The target was a MogA/MoaB family molybdenum cofactor biosynthesis protein from Mesoaciditogaceae.

Target sequence: MKVAILTVSDRCSRNEMKDQNVETIKEMISGIGEVVAYEVVPDERELISRQLIFFCDDMKVDLVLTAGGTGFAPRDVTPEATKEIIEKEVPGIPEMMRVSTFFSKTHNSILSRATAGIRKSTLIVNLPGNPNGVREDLEVIMDILPLGISVLGGKPHNHAKLGDGTHDGT

Starting minibinder sequence: SGTERLKAALRGLKRLERRVRKAEREGDRDFNIAAAVEEALSLFRFAVRAADLGNPRDREYLKEAFQSAPRIFKLLRKVEEQQ

In silico complex, binder last:
């Protein structure tokens, strides 16, 4: 799968701080995808949304992973920028990430406002702005990402067969 | 009650896990992975919304649901590899 990384950070965008998350993300996803784009934007809603649209609409990547802007700070607006441009929410993904840290020895991501959603054929997932949080969240959702991308690609075309042969007992 | 809804979601996750294990064991090439992913996420979300975290029993049931969903996704990866 093709992956784009978007770092959301005022200081990184001004070259005042080294992006500490991009290498962690590349390492974690190396077994499931290839990073084909990496950009840094400031914590500004319009710039985040515009870059997300470019990754989805122009580059047509399969997955966008954002890093930063998911907390309660006044300039933390990545979830709002993401929600503005997605067509379908995938709330189970950020819910799994938040619940995971509740049962760990840390509860850092319980304050996260991360979202996940779909625009056209692209899955977008918000990650925190620090390497340990990024690693923890990706560990939780690693198996969901390739499954979700396969679904977006329309891979299973035998929908009628599941309806006929496996009439849900749910 | 919230506890009863939480238990129902957990039973749903356990049933789904059994269906996916069966599909994996039998090499079911027509198993609908997309539907199973959506069902697992929906059931997990129902469990989270039903849980009262102040109730120790609900915390244990939610922990079971949190453990069950990743097992389902791991099994679904194996089913996908067979297709």
């Amino acid at each position: 799968m093709k992956v784009a990384i978007l770092t959301v950070s005022d200081r990184c965008s001004r070259n005042e701080m080294k992006d500490q998350n991009v290498e962690t993300i590349k390492e974690m996803i190396s077994g499931i995808g290839e990073v084909v784009a990496y950009e840094v934007v400031p914590d500004e809603r319009e710039l985040i949304s515009r870059q997300l649209i470019f990754f989805c609409d122009d580059m047509k990547v399969d997955l966008v992973l954002t890093a930063g802007g998911t907390g309660f700070a006044p300039r933390d607006v990545t979830p709002e920028a993401t929600k503005e441009i997605i067509e379908k929410e995938v709330p189970g993904i950020p819910e799994m990430m938040r619940v995971s840290t509740f049962f760990s020895k840390t509860h850092n991501s319980i304050l996260s406002r991360a979202t996940a959603g779909i625009r056209k054929s692209t899955l977008i997932v918000n990650l925190p702005g620090n390497p340990n949080g990024v690693r923890e969240d990706l560990e939780v959702i690693m198996d969901i990402l390739p499954l979700g991308i396969s679904v977006l690609g329309g891979k299973p075309h035998n929908h009628a067969k599941l309806g006929d042969g496996t009439h849900d007992g749910t | 009650s919230g506890t009863e809804r939480l238990k129902a979601a957990l039973r749903g996750l356990k049933r789904l896990e059994r269906r996916v294990r069966k599909a994996e064991r039998e090499g079911d090439r027509d198993f609908n992975i997309a539907a199973a992913v959506e069902e697992a996420l929906s059931l997990f979300r129902f469990a989270v919304r039903a849980a009262d975290l102040g109730n120790p029993r609900d915390r244990e049931y939610l922990k079971e649901a949190f453990q069950s969903a990743p097992r389902i996704f791991k099994l679904l990866r194996k089913v996908e590899e067979q297709q």

None of these binders was made or assayed, so every structure and binding effect is a prediction.

The first mutant, Phe73Leu, changed a residue in the binder's third helix that lay against target Met96, Asp143, Ile144 and Leu147. It was predicted to weaken binding, and the starting design remained the running best. No reliable bound arrangement emerged. Leucine is hydrophobic but smaller than phenylalanine, and it probably covered this largely nonpolar patch less completely.

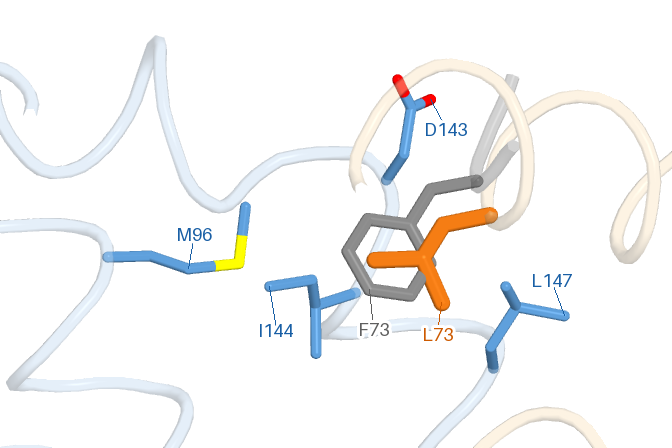
Phe73Leu, with the old side chain in gray, the new one in orange, and target Met96, Asp143, Ile144 and Leu147 in blue. Throughout, dashed lines are the polar contacts of just the one model drawn; the discussion ignores those that don't recur across predictions.

One turn along the same helix, Leu76Asp replaced a leucine that touched target Leu147. Predicted binding weakened, and the binder could not be placed with confidence. A carboxylate is costly to bury against a hydrocarbon side chain, which may explain the loss.

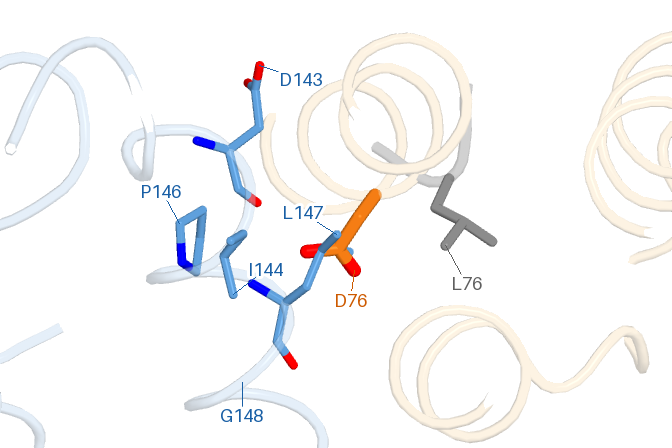
Leu76Asp, overlaid on the earlier design's pose, beside target Asp143, Ile144, Pro146, Leu147 and Gly148.

Phe73Trp enlarged the binder ring that met target Met96, Asp143, Ile144 and Leu147. This mutation was predicted to weaken binding and gave no dependable model of the complex. Together with the leucine result, it suggested that the site selected for shape as well as hydrophobicity.

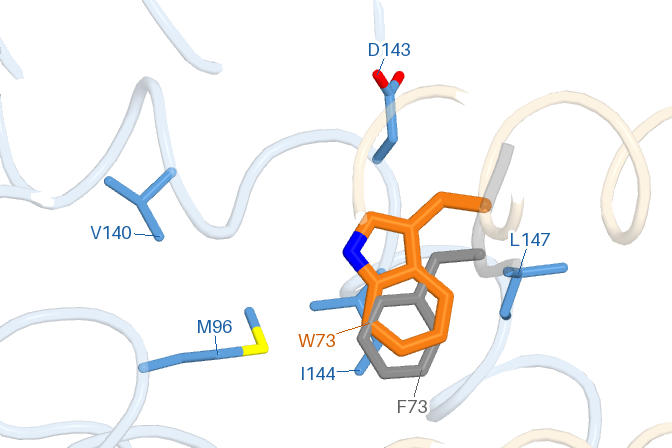
Phe73Trp among target Met96, Val140, Asp143, Ile144 and Leu147.

Leu62Met altered a third-helix residue that rested on target Phe103. Binding was predicted to stay about the same, so the mutation was not kept. Methionine maintained the contact, although binder Phe66 lost its own with Phe103. A flexible nonpolar chain of similar size apparently served as well as leucine.

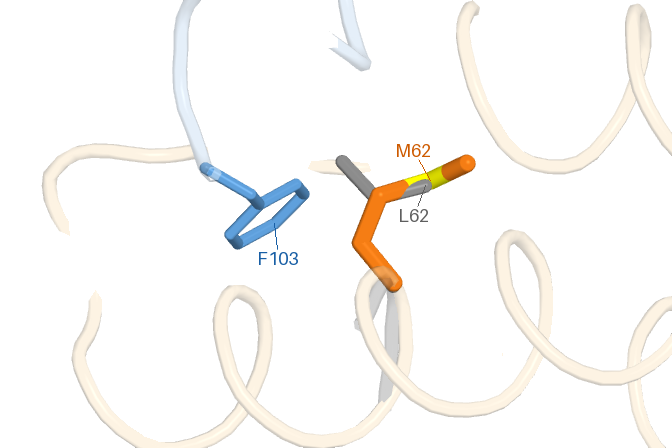
Leu62Met next to target Phe103.

In Phe66Trp, the original third-helix ring contacted target Val99, Ser100 and Phe103. The mutation left predicted binding essentially unchanged and was set aside. Tryptophan reached the same partners while the binder shifted on the target, a movement that may have accommodated the larger ring.

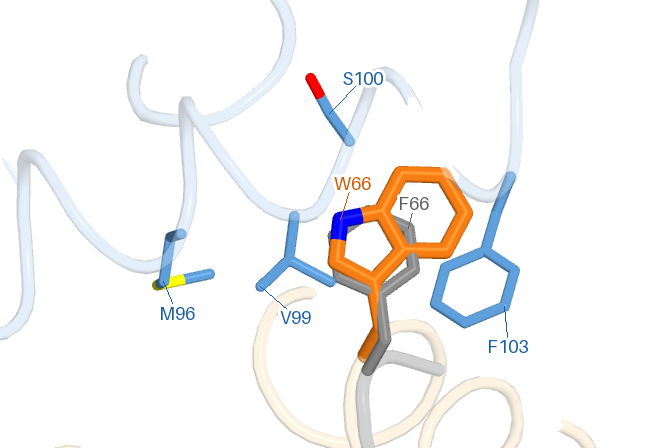
Phe66Trp with target Met96, Val99, Ser100 and Phe103.

Ala34Tyr put an aromatic ring in the binder's second helix, where a methyl group had touched target Val151. The prediction was weaker binding, with no trustworthy placement of the binder. Alanine lets a helix approach its partner closely, and there may have been too little room for tyrosine.

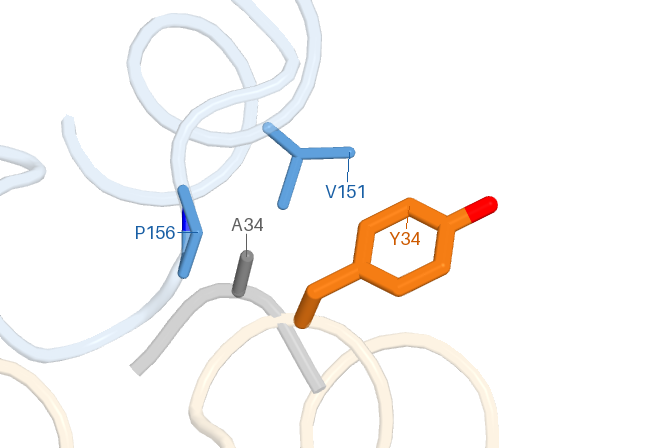
Ala34Tyr near target Val151 and Pro156.

Phe73Gly removed the binder side chain that lay against target Met96, Asp143, Ile144 and Leu147. It was predicted to weaken binding, and the bound geometry became uncertain. Glycine offers no side chain for packing and tends to destabilize helices. Since leucine and tryptophan had also fallen short, phenylalanine's particular fit seemed to matter.

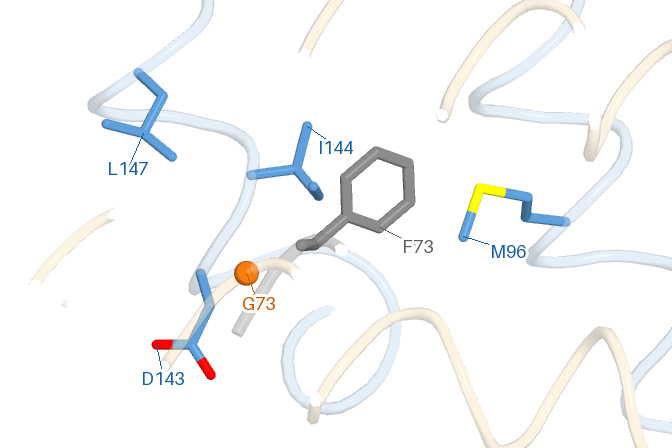
Phe73Gly opposite target Met96, Asp143, Ile144 and Leu147.

Leu53Ile changed a residue in the loop between the binder's second and third helices, where leucine leaned on target Phe102. No appreciable change in binding was predicted. Isoleucine kept that contact despite a shift in the binder's position, suggesting that the branching of this side chain mattered little.

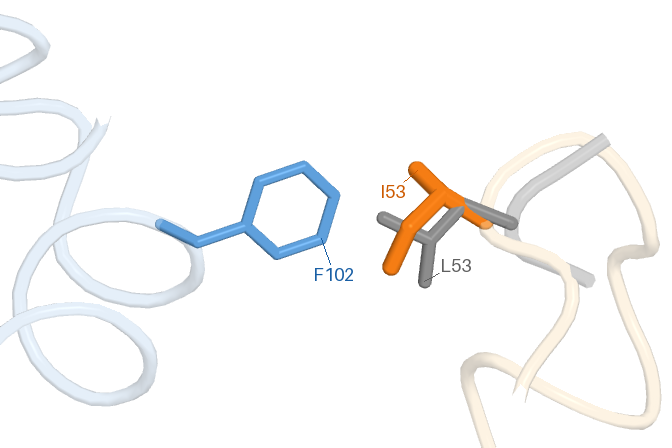
Leu53Ile beside target Phe102.

Leu53Tyr replaced the same loop leucine, the neighbor of target Phe102, with an aromatic residue. Predicted binding again held level, and the starting design was still the running best. Tyrosine also met Phe102, so this position seemed to accept varied side chains with a substantial nonpolar surface.

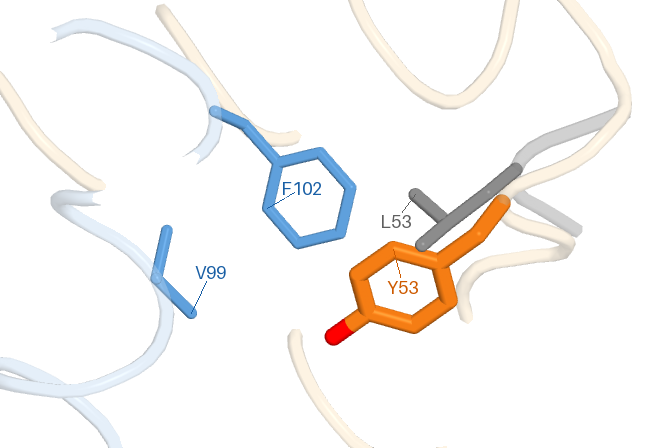
Leu53Tyr with target Val99 and Phe102.

Arg77Lys exchanged one positive residue for another in the third helix. The arginine had lain along target Asp143, Pro146 and Leu147 and formed a salt bridge with Asp143. The exchange was predicted to weaken binding, and no convincing complex was obtained. Charge alone appeared insufficient, perhaps because lysine lacks the reach and flat guanidinium group that let arginine pair with a carboxylate while packing against its neighbors.

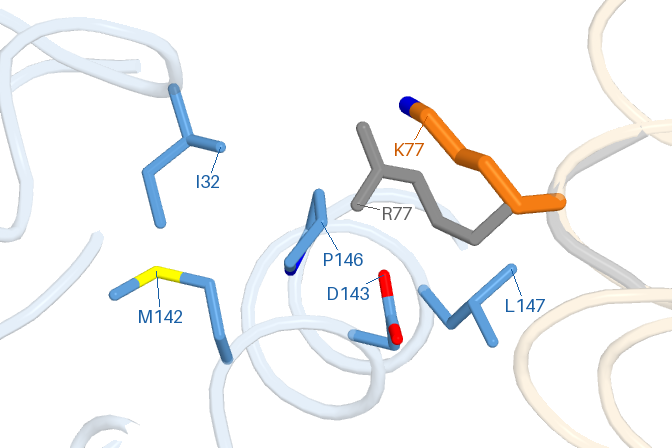
Arg77Lys, superimposed on the earlier design's pose, with target Ile32, Met142, Asp143, Pro146 and Leu147.

Phe44Met replaced a second-helix ring seated on target Met96 and Val99. Binding was predicted to weaken, and the binder's position could no longer be assigned reliably. A narrow, flexible methionine probably could not reproduce the broad, rigid surface of the ring.

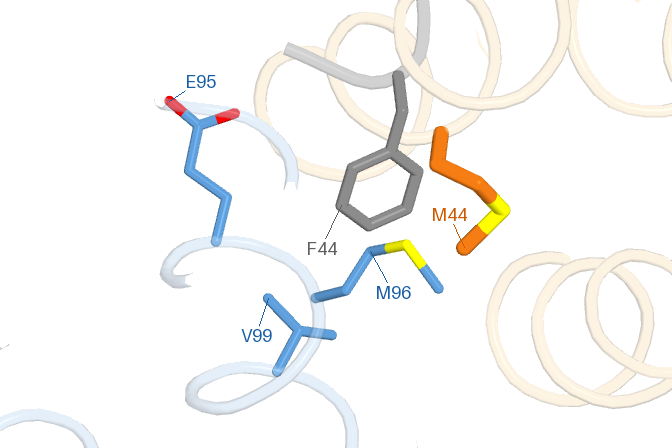
Phe44Met facing target Glu95, Met96 and Val99.

Asp30Ser removed a charge from a binder loop, where aspartate had made a salt bridge with target Lys161. The predicted effect on binding was negligible, and the mutation was not retained. Serine found no lasting partner on the target, and binder Phe66 lost contact with target Phe103. The salt bridge apparently contributed little, as often happens when water competes for both charges.

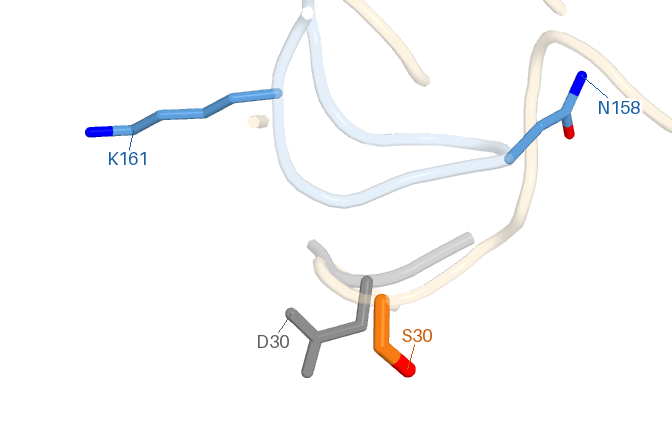
Asp30Ser near target Asn158 and Lys161.

Arg45His changed a second-helix arginine that touched target Pro91 and Glu95 and formed a salt bridge with the latter. It was predicted to strengthen binding greatly, and this mutant became the running best. Histidine kept both partners, with a hydrogen bond to Glu95 in place of the salt bridge. Binder Phe44 and Val48 gained contact with Glu95, while Val48 left target Val99 and binder Phe66 left target Phe103. The compact imidazole may have let the helix settle more favorably around Glu95 while still giving its carboxylate a polar partner.

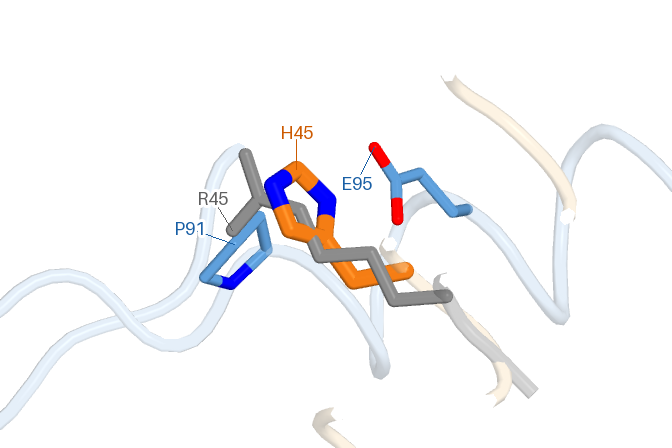
Arg45His beside target Pro91 and Glu95.

With His45 carried forward, Glu38Ile replaced a second-helix glutamate that only grazed target Val151. Predicted binding hardly moved, and the running best stood. Isoleucine made no persistent target contact, although neighboring binder Val37 now reached Val151. The added nonpolar surface probably lay too far toward the edge of the interface to help.

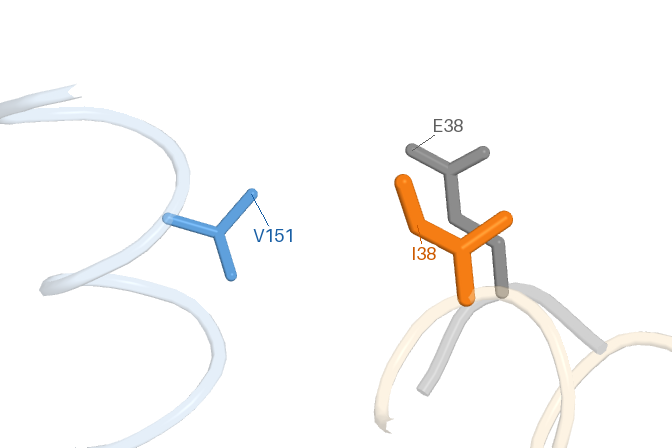
Glu38Ile with target Val151.

Arg29Lys altered a binder loop residue that had no sustained contact with the target. It was predicted neither to strengthen nor to weaken binding appreciably and was not kept. Lysine likewise remained unengaged, which probably explained why an exchange that had mattered at binder position 77 was tolerated here.

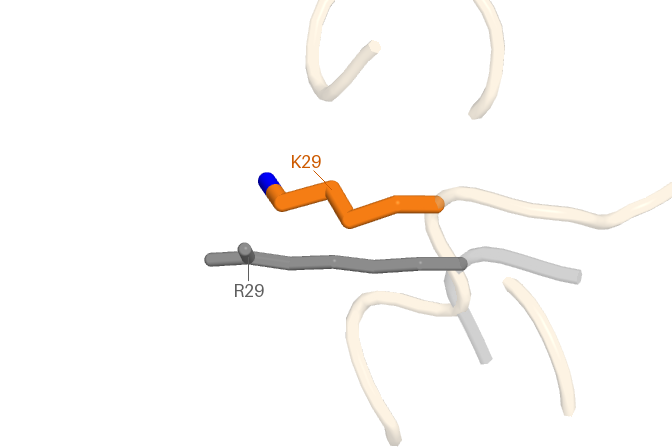
Arg29Lys, with no target residue close enough to be drawn.

Pro70Ile replaced a proline within the third helix that touched target Met96. The mutation was predicted to strengthen binding and joined His45 in the running best. Isoleucine stayed on Met96, which binder Phe66 and Ala69 now also contacted, and Phe66 additionally reached target Val140. The hydrogen bond from binder Glu80 to target Ser150 disappeared. Proline cannot donate a backbone hydrogen bond, so a more regular helix, a larger nonpolar side chain, or both may have improved the packing around Met96.

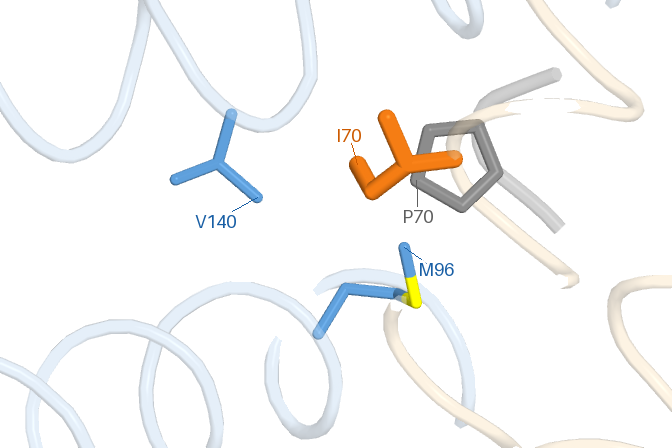
Pro70Ile next to target Met96 and Val140.

His45Arg restored the original arginine in the design carrying Ile70, removing the histidine that touched target Pro91 and hydrogen-bonded to target Glu95. This was predicted to weaken binding sharply, so histidine stayed. Arginine touched both residues and remade the salt bridge, but the binder shifted and its Val48 lost contact with Glu95. The hydrogen bond between binder Glu80 and target Ser150 also returned. Histidine had now been favored with either proline or isoleucine at position 70, suggesting that fit around Glu95 counted for more than charge pairing.

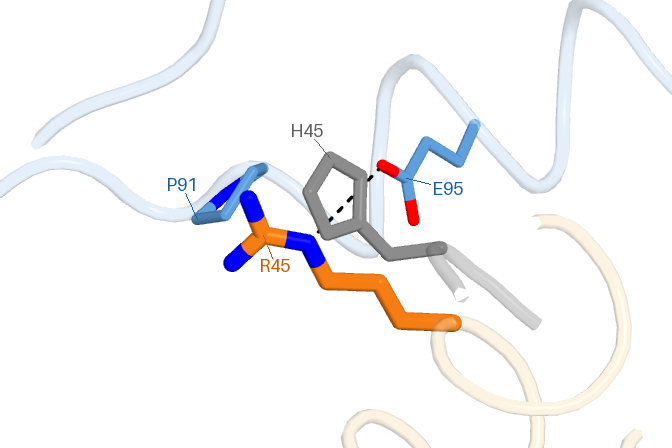
His45Arg with target Pro91 and Glu95.

The best design overall carried Arg45His and Pro70Ile. It was predicted to bind far more strongly than the starting design, and its interface was modelled with confidence.

Final sequence: SGTERLKAALRGLKRLERRVRKAEREGDRDFNIAAAVEEALSLFHFAVRAADLGNPRDREYLKEAFQSAIRIFKLLRKVEEQQ

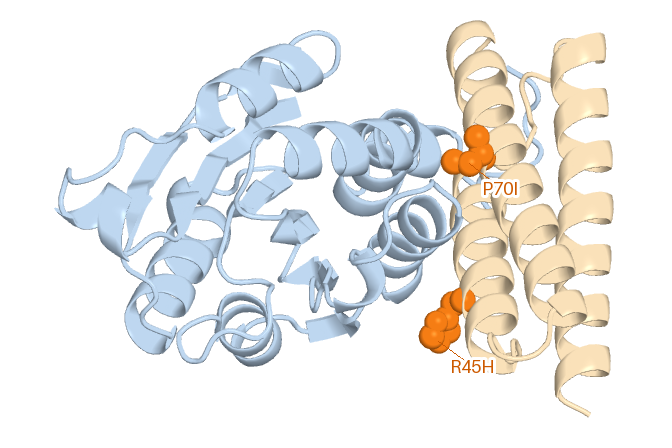
The whole final complex, with the target in pale blue, the binder in pale orange, and the side chains introduced by Arg45His and Pro70Ile as orange spheres.

For this target, the predictions favored a binder whose second and third helices covered the nonpolar surface around target Met96, Val99, Ile144 and Leu147. On the binder, that meant phenylalanine at positions 44 and 73, a nonpolar leucine at 76, a small residue at 34, and isoleucine in preference to proline at 70. The favored polar residues were equally specific: histidine at 45 to hydrogen-bond with target Glu95, and arginine at 77 to pair with target Asp143. Binder positions 53, 62 and 66 accepted the nonpolar or aromatic alternatives tried, while the mutations at 29, 30 and 38 made little difference. The predictions argued against resizing binder Phe73, trading the ring at 44 for methionine, adding bulk at 34, placing a negative charge at 76, or relying on positive charge alone, whether as lysine at 77 or as arginine at 45.